# Nanobody substitutions on the helical face of a RovC-like domain

The surface covered by this nanobody was mostly helical, a patch of methionine, leucine and tyrosine side chains interspersed with serines, arginines and acidic residues. It belonged to a bacterial target, the T6SS transcription factor RovC-like DNA binding domain-containing protein. All structures and binding effects were computed, and none was tested at the bench.

Target sequence: MRVTISSLQDVPPQGAVVTEYDRRHMTQYMRLLDAAGEGASWQEAAQIILGLDAQKEPERVRLVHDAHLERARWLSSEGYRQLAAGRTG

Starting nanobody (VHH): EVQLVESGGGLVQPGGSLRLSCAASRFTFSAYPMYWVRQAPGKGLEWVSEINARTGTTKYPDSVKGRFTISRDNAKNTLYLQMNSLRPEDTAVYYCAAFVFTELSDGTPGPDEYRGQGTLVTVSS

Here is the predicted structure of the unmutated complex.
């Protein structure tokens, strides 16, 4: 089918190297950065961007949202060099 | 889409100072590092400064270190370059720039470089 092939992990792979997971979720990362900059709540962003229901699993959903937003911030501030500079860092 | 507009260029004597501004819009300014590059007449682009988005860490090449100061005001979506002790060799068009995550022309997401129209700085006695 589609969509769920990019299955969301609770926490993205960590580290100083851009991963295939990061590349597959770049749209979600981009949207999380914009949502945070616009002051959207983590509940709103998680629902709209990550497809998670904060009413059902609020602690897990917050963790997933925060981990992905933090990865997105690393990507925009540091990891982008690996994507832009030939397109590896 | 992403919009960067530089201002503050002009004619200045050697030893003088100028402050350049870059007004940013249509992207989440606070999420991205910003940098200045310059192009002297007949030359290629030379980076002259960079500021990290979150830490505020700044970097400069030796040619301008100690004379130029990059800063940003995230509340005003504005990037600055304070240029002191200017020399004739600093004569150039100065551009602000960033790599912004955006939907690329082929529909895939990724970083793309955006640069403003530039502002001319002429250092001449």
């Amino acid at each position: 089918m589609r969509v769920t092939i990019s299955s969301l992990q609770d926490v993205p792979p960590q580290g100083a190297v851009v991963t295939e997971y990061d590349r597959r979720h770049m749209t979600q990362y981009m949207r999380l950065l914009d949502a945070a900059g616009e002051g959207a709540s983590w509940q709103e962003a998680a629902q709209i961007i990550l497809g998670l229901d904060a009413q059902k699993e609020p602690e897990r959903v917050r963790l997933v949202h925060d981990a992905h937003l933090e990865r997105a911030r690393w990507l925009s501030s540091e990891g982008y060099r690996q994507l832009a500079a030939g397109r590896t860092g | 889409e992403v919009q960067l507009v530089e201002s503050g260029g002009g004619l200045v004597q050697p030893g003088g100072s100028l402050r350049l501004s870059c007004a940013a819009s249509r992207f989440t300014f606070s999420a991205y590092p910003m940098y200045w590059v310059r192009q002297a007449p007949g030359k290629g682009l030379e980076w002259v400064s960079e500021i990290n988005a979150r830490t505020g860490t700044t970097k400069y090449p030796d040619s301008v270190k100690g004379r130029f100061t990059i800063s940003r005001d995230n509340a005003k979506n504005t990037l600055y370059l304070q240029m002191n002790s200017l020399r004739p060799e600093d004569t150039a068009v100065y551009y602000c720039a960033a790599f912004v995550f955006t939907e690329l022309s082929d529909g895939t997401p990724g970083p793309d470089e955006y640069r403003g129209q530039g502002t001319l700085v002429t250092v001449s006695s």

Residues were numbered sequentially along each chain, without an antibody numbering scheme. Each mutant was built from and compared with the template, meaning the best design up to that point.

## Arg54Gly

Binder Arg54, in CDR2, lay against target Arg73, bringing like charges together. On this prediction, Arg54Gly made binding much weaker.

Glycine kept no lasting contact with the target. Losing the packing, and perhaps loosening the loop, probably cost more than relief from the repulsion could repay.

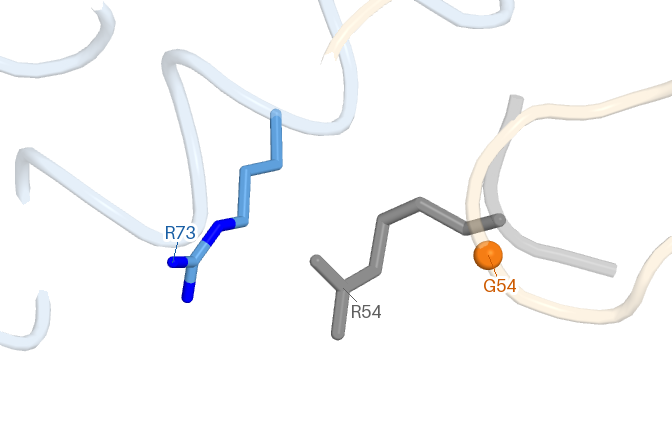
Arg54Gly beside target Arg73, with the old side chain in gray, the new in orange and target residues in blue. Throughout, dashed lines are the polar contacts of just the one model drawn; the text goes by what most predictions agree on, which may be fewer bonds.

## Asn52Tyr/Phe101Arg

Binder Asn52 hydrogen-bonded to target Glu78, while Phe101 in CDR3 nestled among target Met26, Met30, Leu33, Leu75, Ser76 and Tyr80. The binder with Asn52Tyr/Phe101Arg was predicted to fall far short of the template.

No reliable binding arrangement emerged. Burying a charge in a greasy pocket was a plausible cause, although the two substitutions could not be separated.

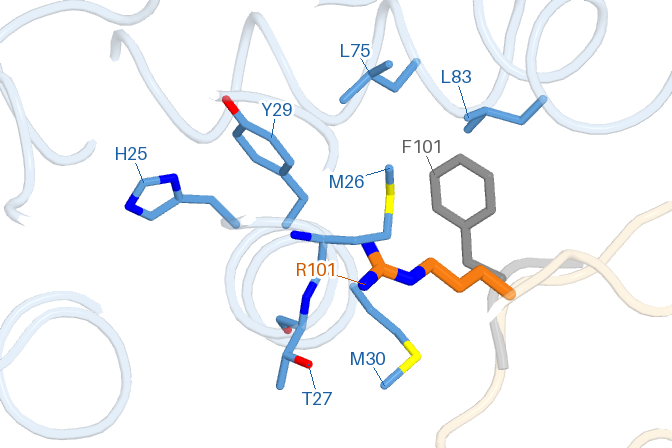
Phe101Arg overlaid on the earlier pose, near target Met26, Met30, Leu75 and Leu83.

## Glu50Trp

In CDR2, binder Glu50 formed a salt bridge with target Arg81. Computed binding strength for Glu50Trp seemed far lower than for the template.

The mutant could not be placed with confidence. Tryptophan lacked the charge to pair with arginine, and its bulk may have added crowding.

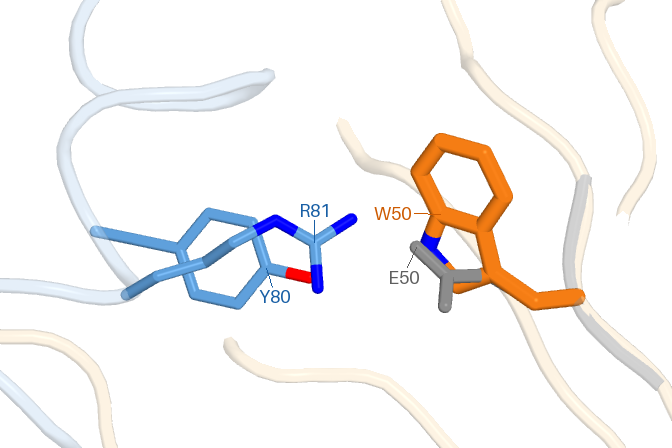
Glu50Trp superimposed on the earlier pose, with target Tyr80 and Arg81.

## Phe101Thr/Glu103Val

Binder Phe101 filled the pocket between target Met30 and Tyr80, whereas its CDR3 neighbor Glu103 had no consistent partner. Against the target, Phe101Thr/Glu103Val made for a much worse predicted binder.

The modeled complex was too uncertain to read. Small, polar threonine probably left the pocket underfilled, though the valine may also have contributed.

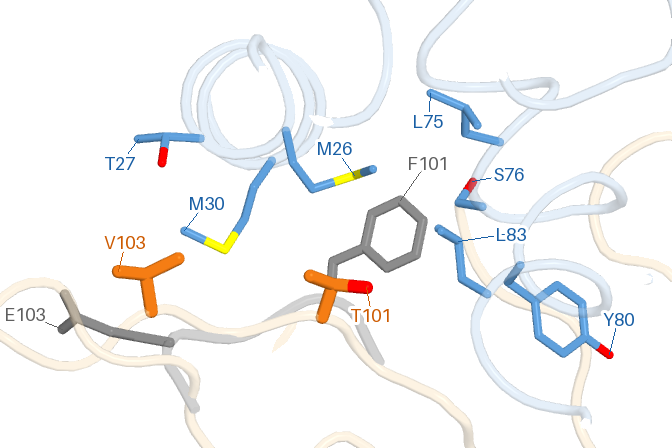
Phe101Thr/Glu103Val laid over the earlier pose, among target Met26, Met30, Leu75 and Tyr80.

## Arg54Tyr

Here tyrosine replaced the binder arginine that lay against target Arg73. As a variant of the template, Arg54Tyr was a stronger predicted binder, and it became the new template.

Tyr54 still rested on Arg73, and binder Pro109 gained contact with target Met30. The likely advantage was packing without repulsion, since a neutral aromatic ring offered a favorable face to the positively charged arginine.

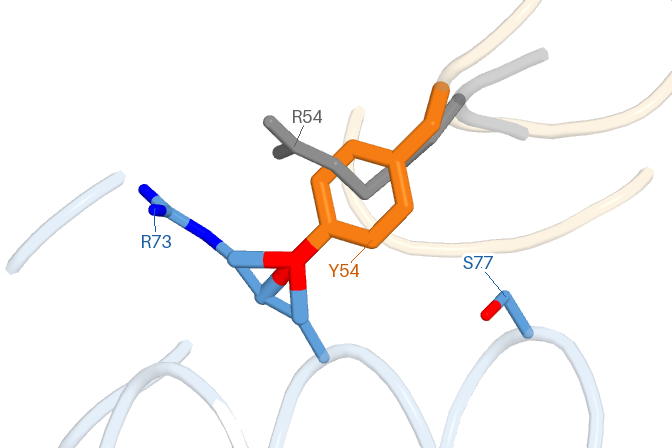
Arg54Tyr with target Arg73 and Ser77.

## Glu50Tyr/Pro111Tyr

Binder Glu50 paired with target Arg81. Pro111, in CDR3, sat against target Tyr80, Leu83 and Ala84, with a backbone hydrogen bond to Arg87. In the calculation, Glu50Tyr/Pro111Tyr weakened binding greatly.

No trustworthy pose resulted. The missing negative charge, a large ring in place of compact proline, or both could have been responsible.

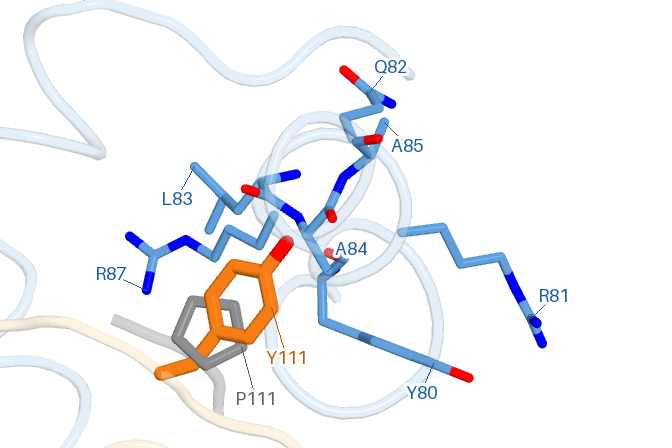
Pro111Tyr overlaid on the earlier pose, near target Tyr80, Leu83, Ala84 and Arg87.

## Thr102Val

Binder Thr102, in CDR3, only grazed target Met30. The binder with Thr102Val was predicted to outbind the template, and the substitution was carried forward.

Valine touched Met30 just as lightly, so the contacts did not explain the gain. Exchanging a hydroxyl for a methyl group may have suited the nonpolar surroundings while preserving the branched shape.

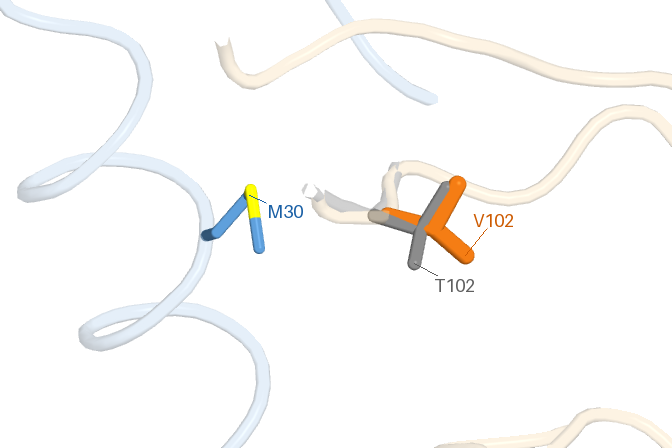
Thr102Val next to target Met30.

## Phe101Val/Pro109Leu

Binder Phe101 occupied the hydrophobic pocket, and Pro109, farther along CDR3, covered target Met26, Thr27 and Met30. Predicted binding strength for Phe101Val/Pro109Leu appeared far below that of the template.

The mutant's position on the target was unresolved. Valine was nonpolar but probably too short to replace the ring, although the leucine's share of the loss was unknown.

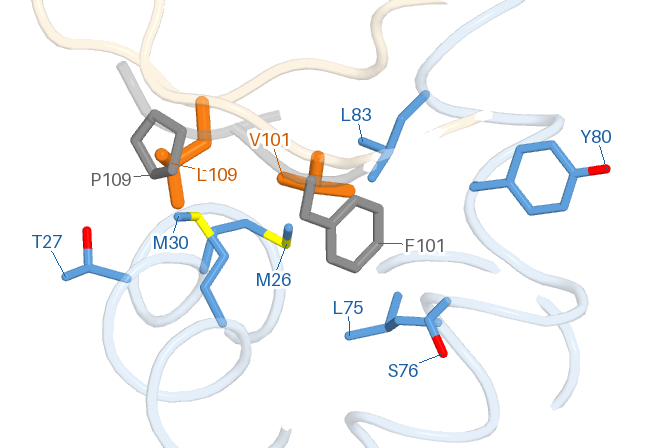
Phe101Val/Pro109Leu superimposed on the earlier pose, with target Met26, Thr27, Met30 and Tyr80.

## Leu104Val

Binder Leu104, in CDR3, leaned on Arg87 in a target loop. In the model, Leu104Val made for a worse binder.

Valine had no persistent target contact, suggesting that leucine's extra reach mattered. Elsewhere, binder Thr108 met target Arg23 and Met26, and binder Lys59 approached the like charge of target Arg81.

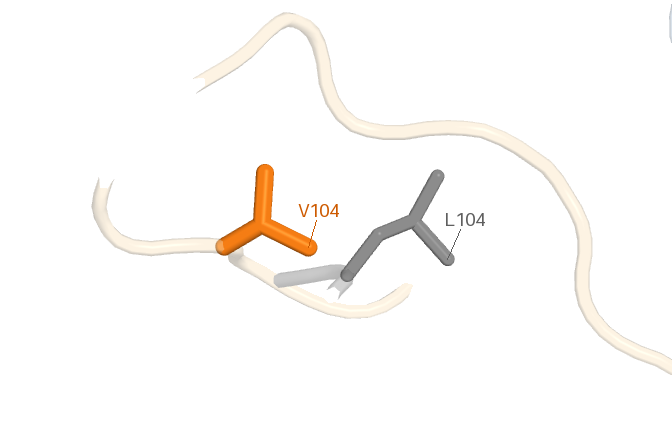
Leu104Val with the old binder laid onto the new pose and no target residue near enough to draw.

## Phe101Tyr

This substitution added a hydroxyl to the binder ring enclosed by target Met26, Met30, Leu33, Leu75, Ser76 and Tyr80. Relative to the template, Phe101Tyr was a far weaker predicted binder.

Tyrosine hydrogen-bonded to the backbone of target Leu75 and Tyr80 and reached Leu83, but left Leu33 and Ser76. Binder Tyr54 also lost target Ser77, and binder Pro109 lost target Thr27. Accommodating the hydroxyl apparently disturbed packing that was worth more than the new hydrogen bonds.

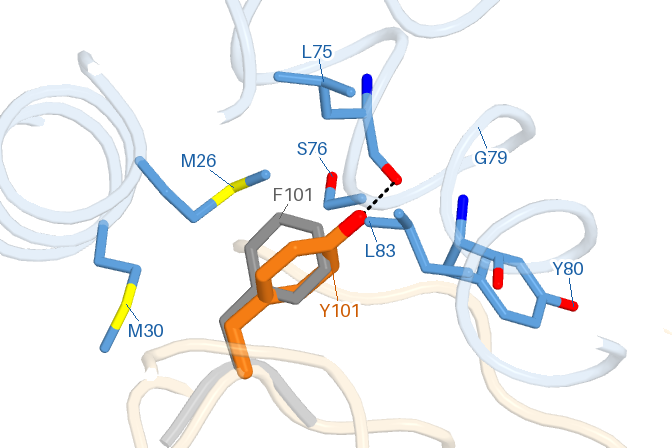
Phe101Tyr among target Met26, Met30, Leu75, Ser76, Tyr80 and Leu83.

## Ala31Ser/Val102Phe

Binder Ala31, in CDR1, touched target Leu33 and made a backbone hydrogen bond to Ser76, while binder Val102 brushed target Met30. On this prediction, Ala31Ser/Val102Phe left binding much weaker.

There was no dependable pose to inspect. Added polarity beside Leu33 and added bulk beside Met30 were both possible causes.

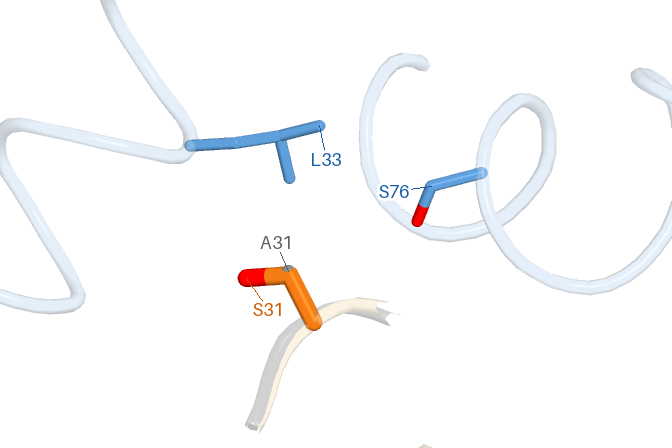
Ala31Ser laid over the earlier pose, with target Leu33 and Ser76.

## Pro33Leu/Tyr54Trp

Binder Pro33, in CDR1, fitted against target Ser77 and Tyr80, and binder Tyr54 against target Arg73 and Ser77. The binder with Pro33Leu/Tyr54Trp underperformed the template in the prediction.

Trp54 packed against Arg73 and hydrogen-bonded to its backbone and to target Ser76. The new leucine merely skimmed target Ser76, Ser77, Tyr80 and Arg81, and binder Pro109 lost target Thr27. Looser packing may have outweighed the added bonds, but neither substitution was tried alone.

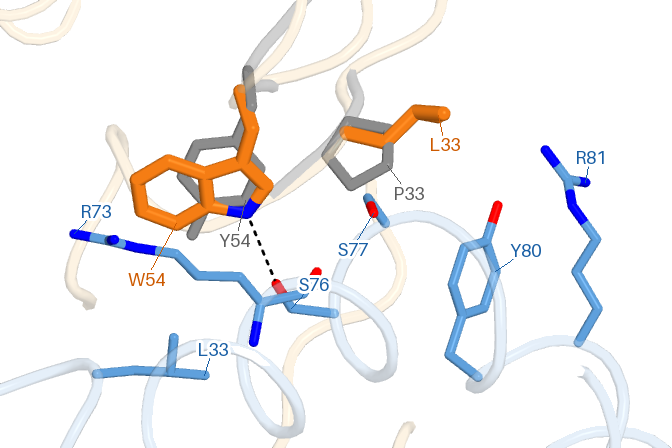
Pro33Leu/Tyr54Trp with target Arg73, Ser76, Ser77, Tyr80 and Arg81.

## Pro111Ile

Binder Pro111 contacted target Tyr80, Leu83 and Ala84 and had its backbone hydrogen bond to Arg87. Modeled binding strength for Pro111Ile seemed lower than for the template.

Isoleucine retained only Tyr80 and Leu83, and binder Phe101 lost target Met26. Proline's constrained backbone had probably helped hold CDR3 in shape, a role that hydrophobicity alone could not fill.

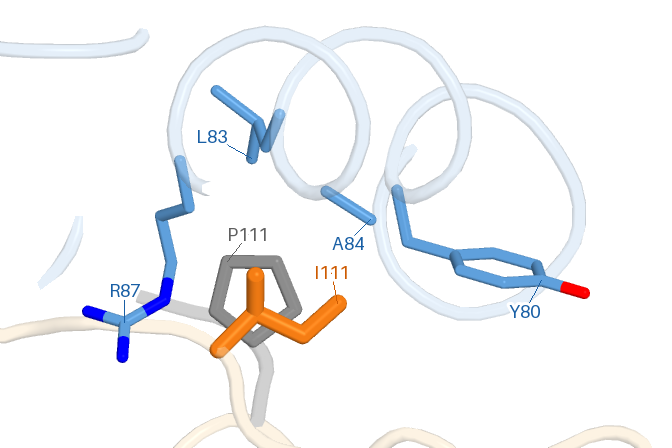
Pro111Ile beside target Tyr80, Leu83, Ala84 and Arg87.

## Pro109Ala/Asp112Val

In the binder's CDR3, Pro109 lay across target Met26, Thr27 and Met30, and Asp112 made glancing contact with target Arg87. Against the target, Pro109Ala/Asp112Val made for a better predicted binder, and both substitutions entered the template.

Alanine kept proline's partners, valine had no stable target contact, and binder Lys59 came near the like charge of target Arg81. These contacts offered no clear reason for the gain, and neither substitution could be credited separately.

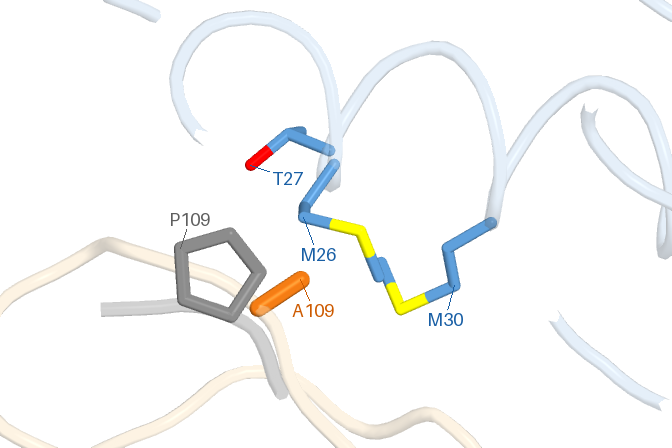
Pro109Ala with target Met26, Thr27 and Met30.

## Glu103Leu

In this template, binder Glu103 just reached target Met30. As a variant, Glu103Leu was predicted to be about as effective a binder, and it was not kept.

Leucine settled more fully against Met30. The added nonpolar contact was perhaps too peripheral to matter.

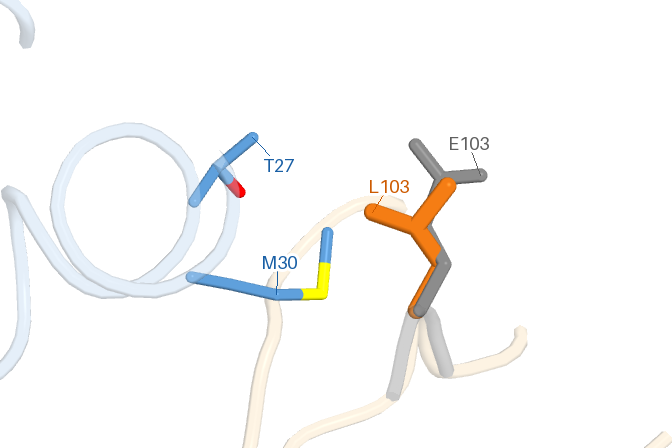
Glu103Leu near target Thr27 and Met30.

## Ala31Ser

Binder Ala31, which packed against target Leu33 and had a backbone hydrogen bond to Ser76, was now changed alone. By this estimate, Ala31Ser made binding far weaker.

Serine preserved the hydrogen bond but lost the Leu33 contact, probably because its hydroxyl was poorly suited to a leucine neighbor. This substitution could therefore have accounted for the Ala31Ser/Val102Phe result, leaving the effect of Val102Phe unknown.

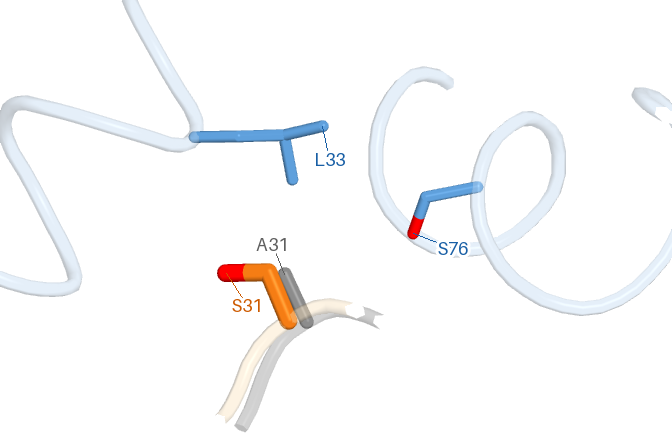
Ala31Ser beside target Leu33 and Ser76.

## Gly110Phe

Binder Gly110, in CDR3, lightly touched target Met26. The binder with Gly110Phe was expected to underperform the template by a wide margin.

The ring reached target Leu83. Binder Glu103 gained packing with target Met30 and a salt bridge to Arg31, binder Gly107 made a backbone hydrogen bond to target Thr27, and binder Lys59 moved away from target Arg81. However, binder Phe101 lost target Leu33, and binder Ala109 lost target Met30. The loop seemingly rearranged at the expense of its central hydrophobic fit.

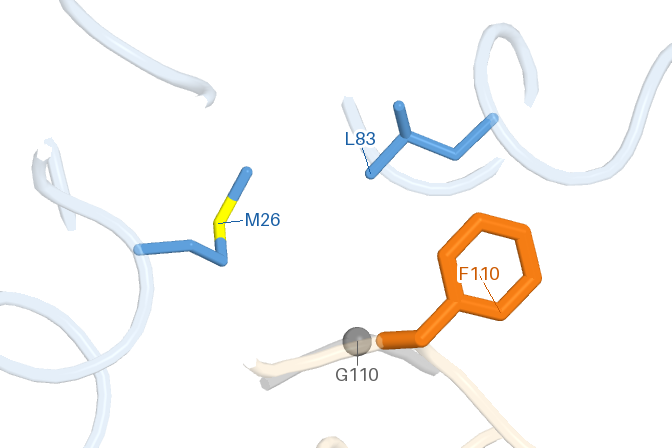
Gly110Phe with target Met26 and Leu83.

## Tyr35Arg/Tyr54Phe

Binder Tyr35, in CDR1, had no regular target partner, while Tyr54 rested on target Arg73 and Ser77. Predicted binding strength for Tyr35Arg/Tyr54Phe seemed roughly level with that of the template, which was retained.

Arg35 hydrogen-bonded to target Tyr80 but sat near positively charged Arg81, and Phe54 kept only Arg73. Binder Thr28 gained packing with target Asp34, while binder Asn52 lost its hydrogen bond to target Glu78. Gains and losses may have canceled.

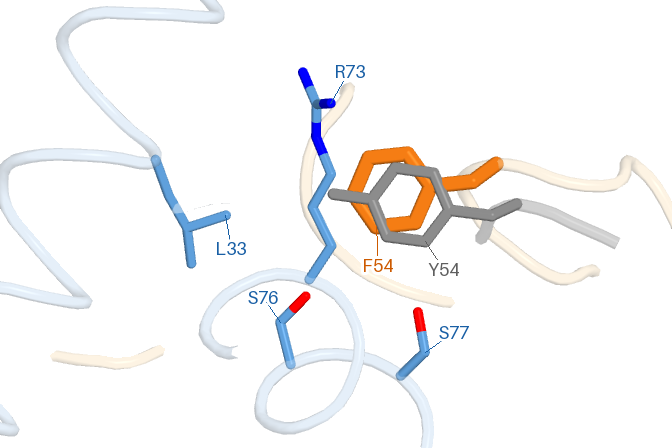
Tyr54Phe with target Leu33, Arg73, Ser76 and Ser77.

## The highest-ranked design and what the target favored

The best design carried Arg54Tyr/Thr102Val/Pro109Ala/Asp112Val. It was predicted to bind far better than the starting nanobody, with a confidently modeled interface.

Final sequence: EVQLVESGGGLVQPGGSLRLSCAASRFTFSAYPMYWVRQAPGKGLEWVSEINAYTGTTKYPDSVKGRFTISRDNAKNTLYLQMNSLRPEDTAVYYCAAFVFVELSDGTAGPVEYRGQGTLVTVSS

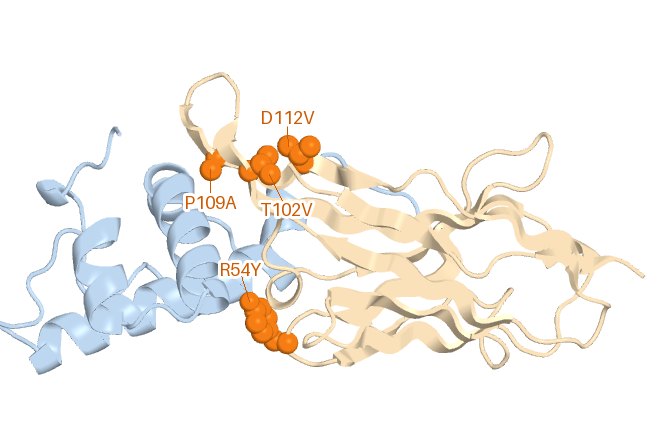
The whole final complex, with the target in pale blue, the binder in pale orange and side chains that differ from the start as orange spheres.

The predictions favored a closely fitted nonpolar center, with binder Phe101 in the target's methionine- and leucine-rich pocket and binder Ala31 against target Leu33. A single added hydroxyl at either binder position brought a large predicted loss. In CDR3 they also favored glycine at 110, proline at 111, valine at 102 and a leucine at 104 long enough to reach target Arg87. Alanine at 109 and valine at 112 were supported only as a pair, while position 103 accepted glutamate or leucine.

Facing the target's arginines, the preferred binder residues were a neutral aromatic at 54, with tyrosine best supported, and glutamate at 50. Binder Thr28, Tyr32 and Phe99 also lined the interface but were never varied, and Pro33 and Asn52 changed only alongside other residues.

The predictions argued against putting polarity into the hydrophobic center, replacing the acid opposite target Arg81 with a bulky ring, stripping the side chain opposite target Arg73, or enlarging the binder's Gly110 and Pro111. New hydrogen bonds and salt bridges did not rescue mutants that had given up established packing.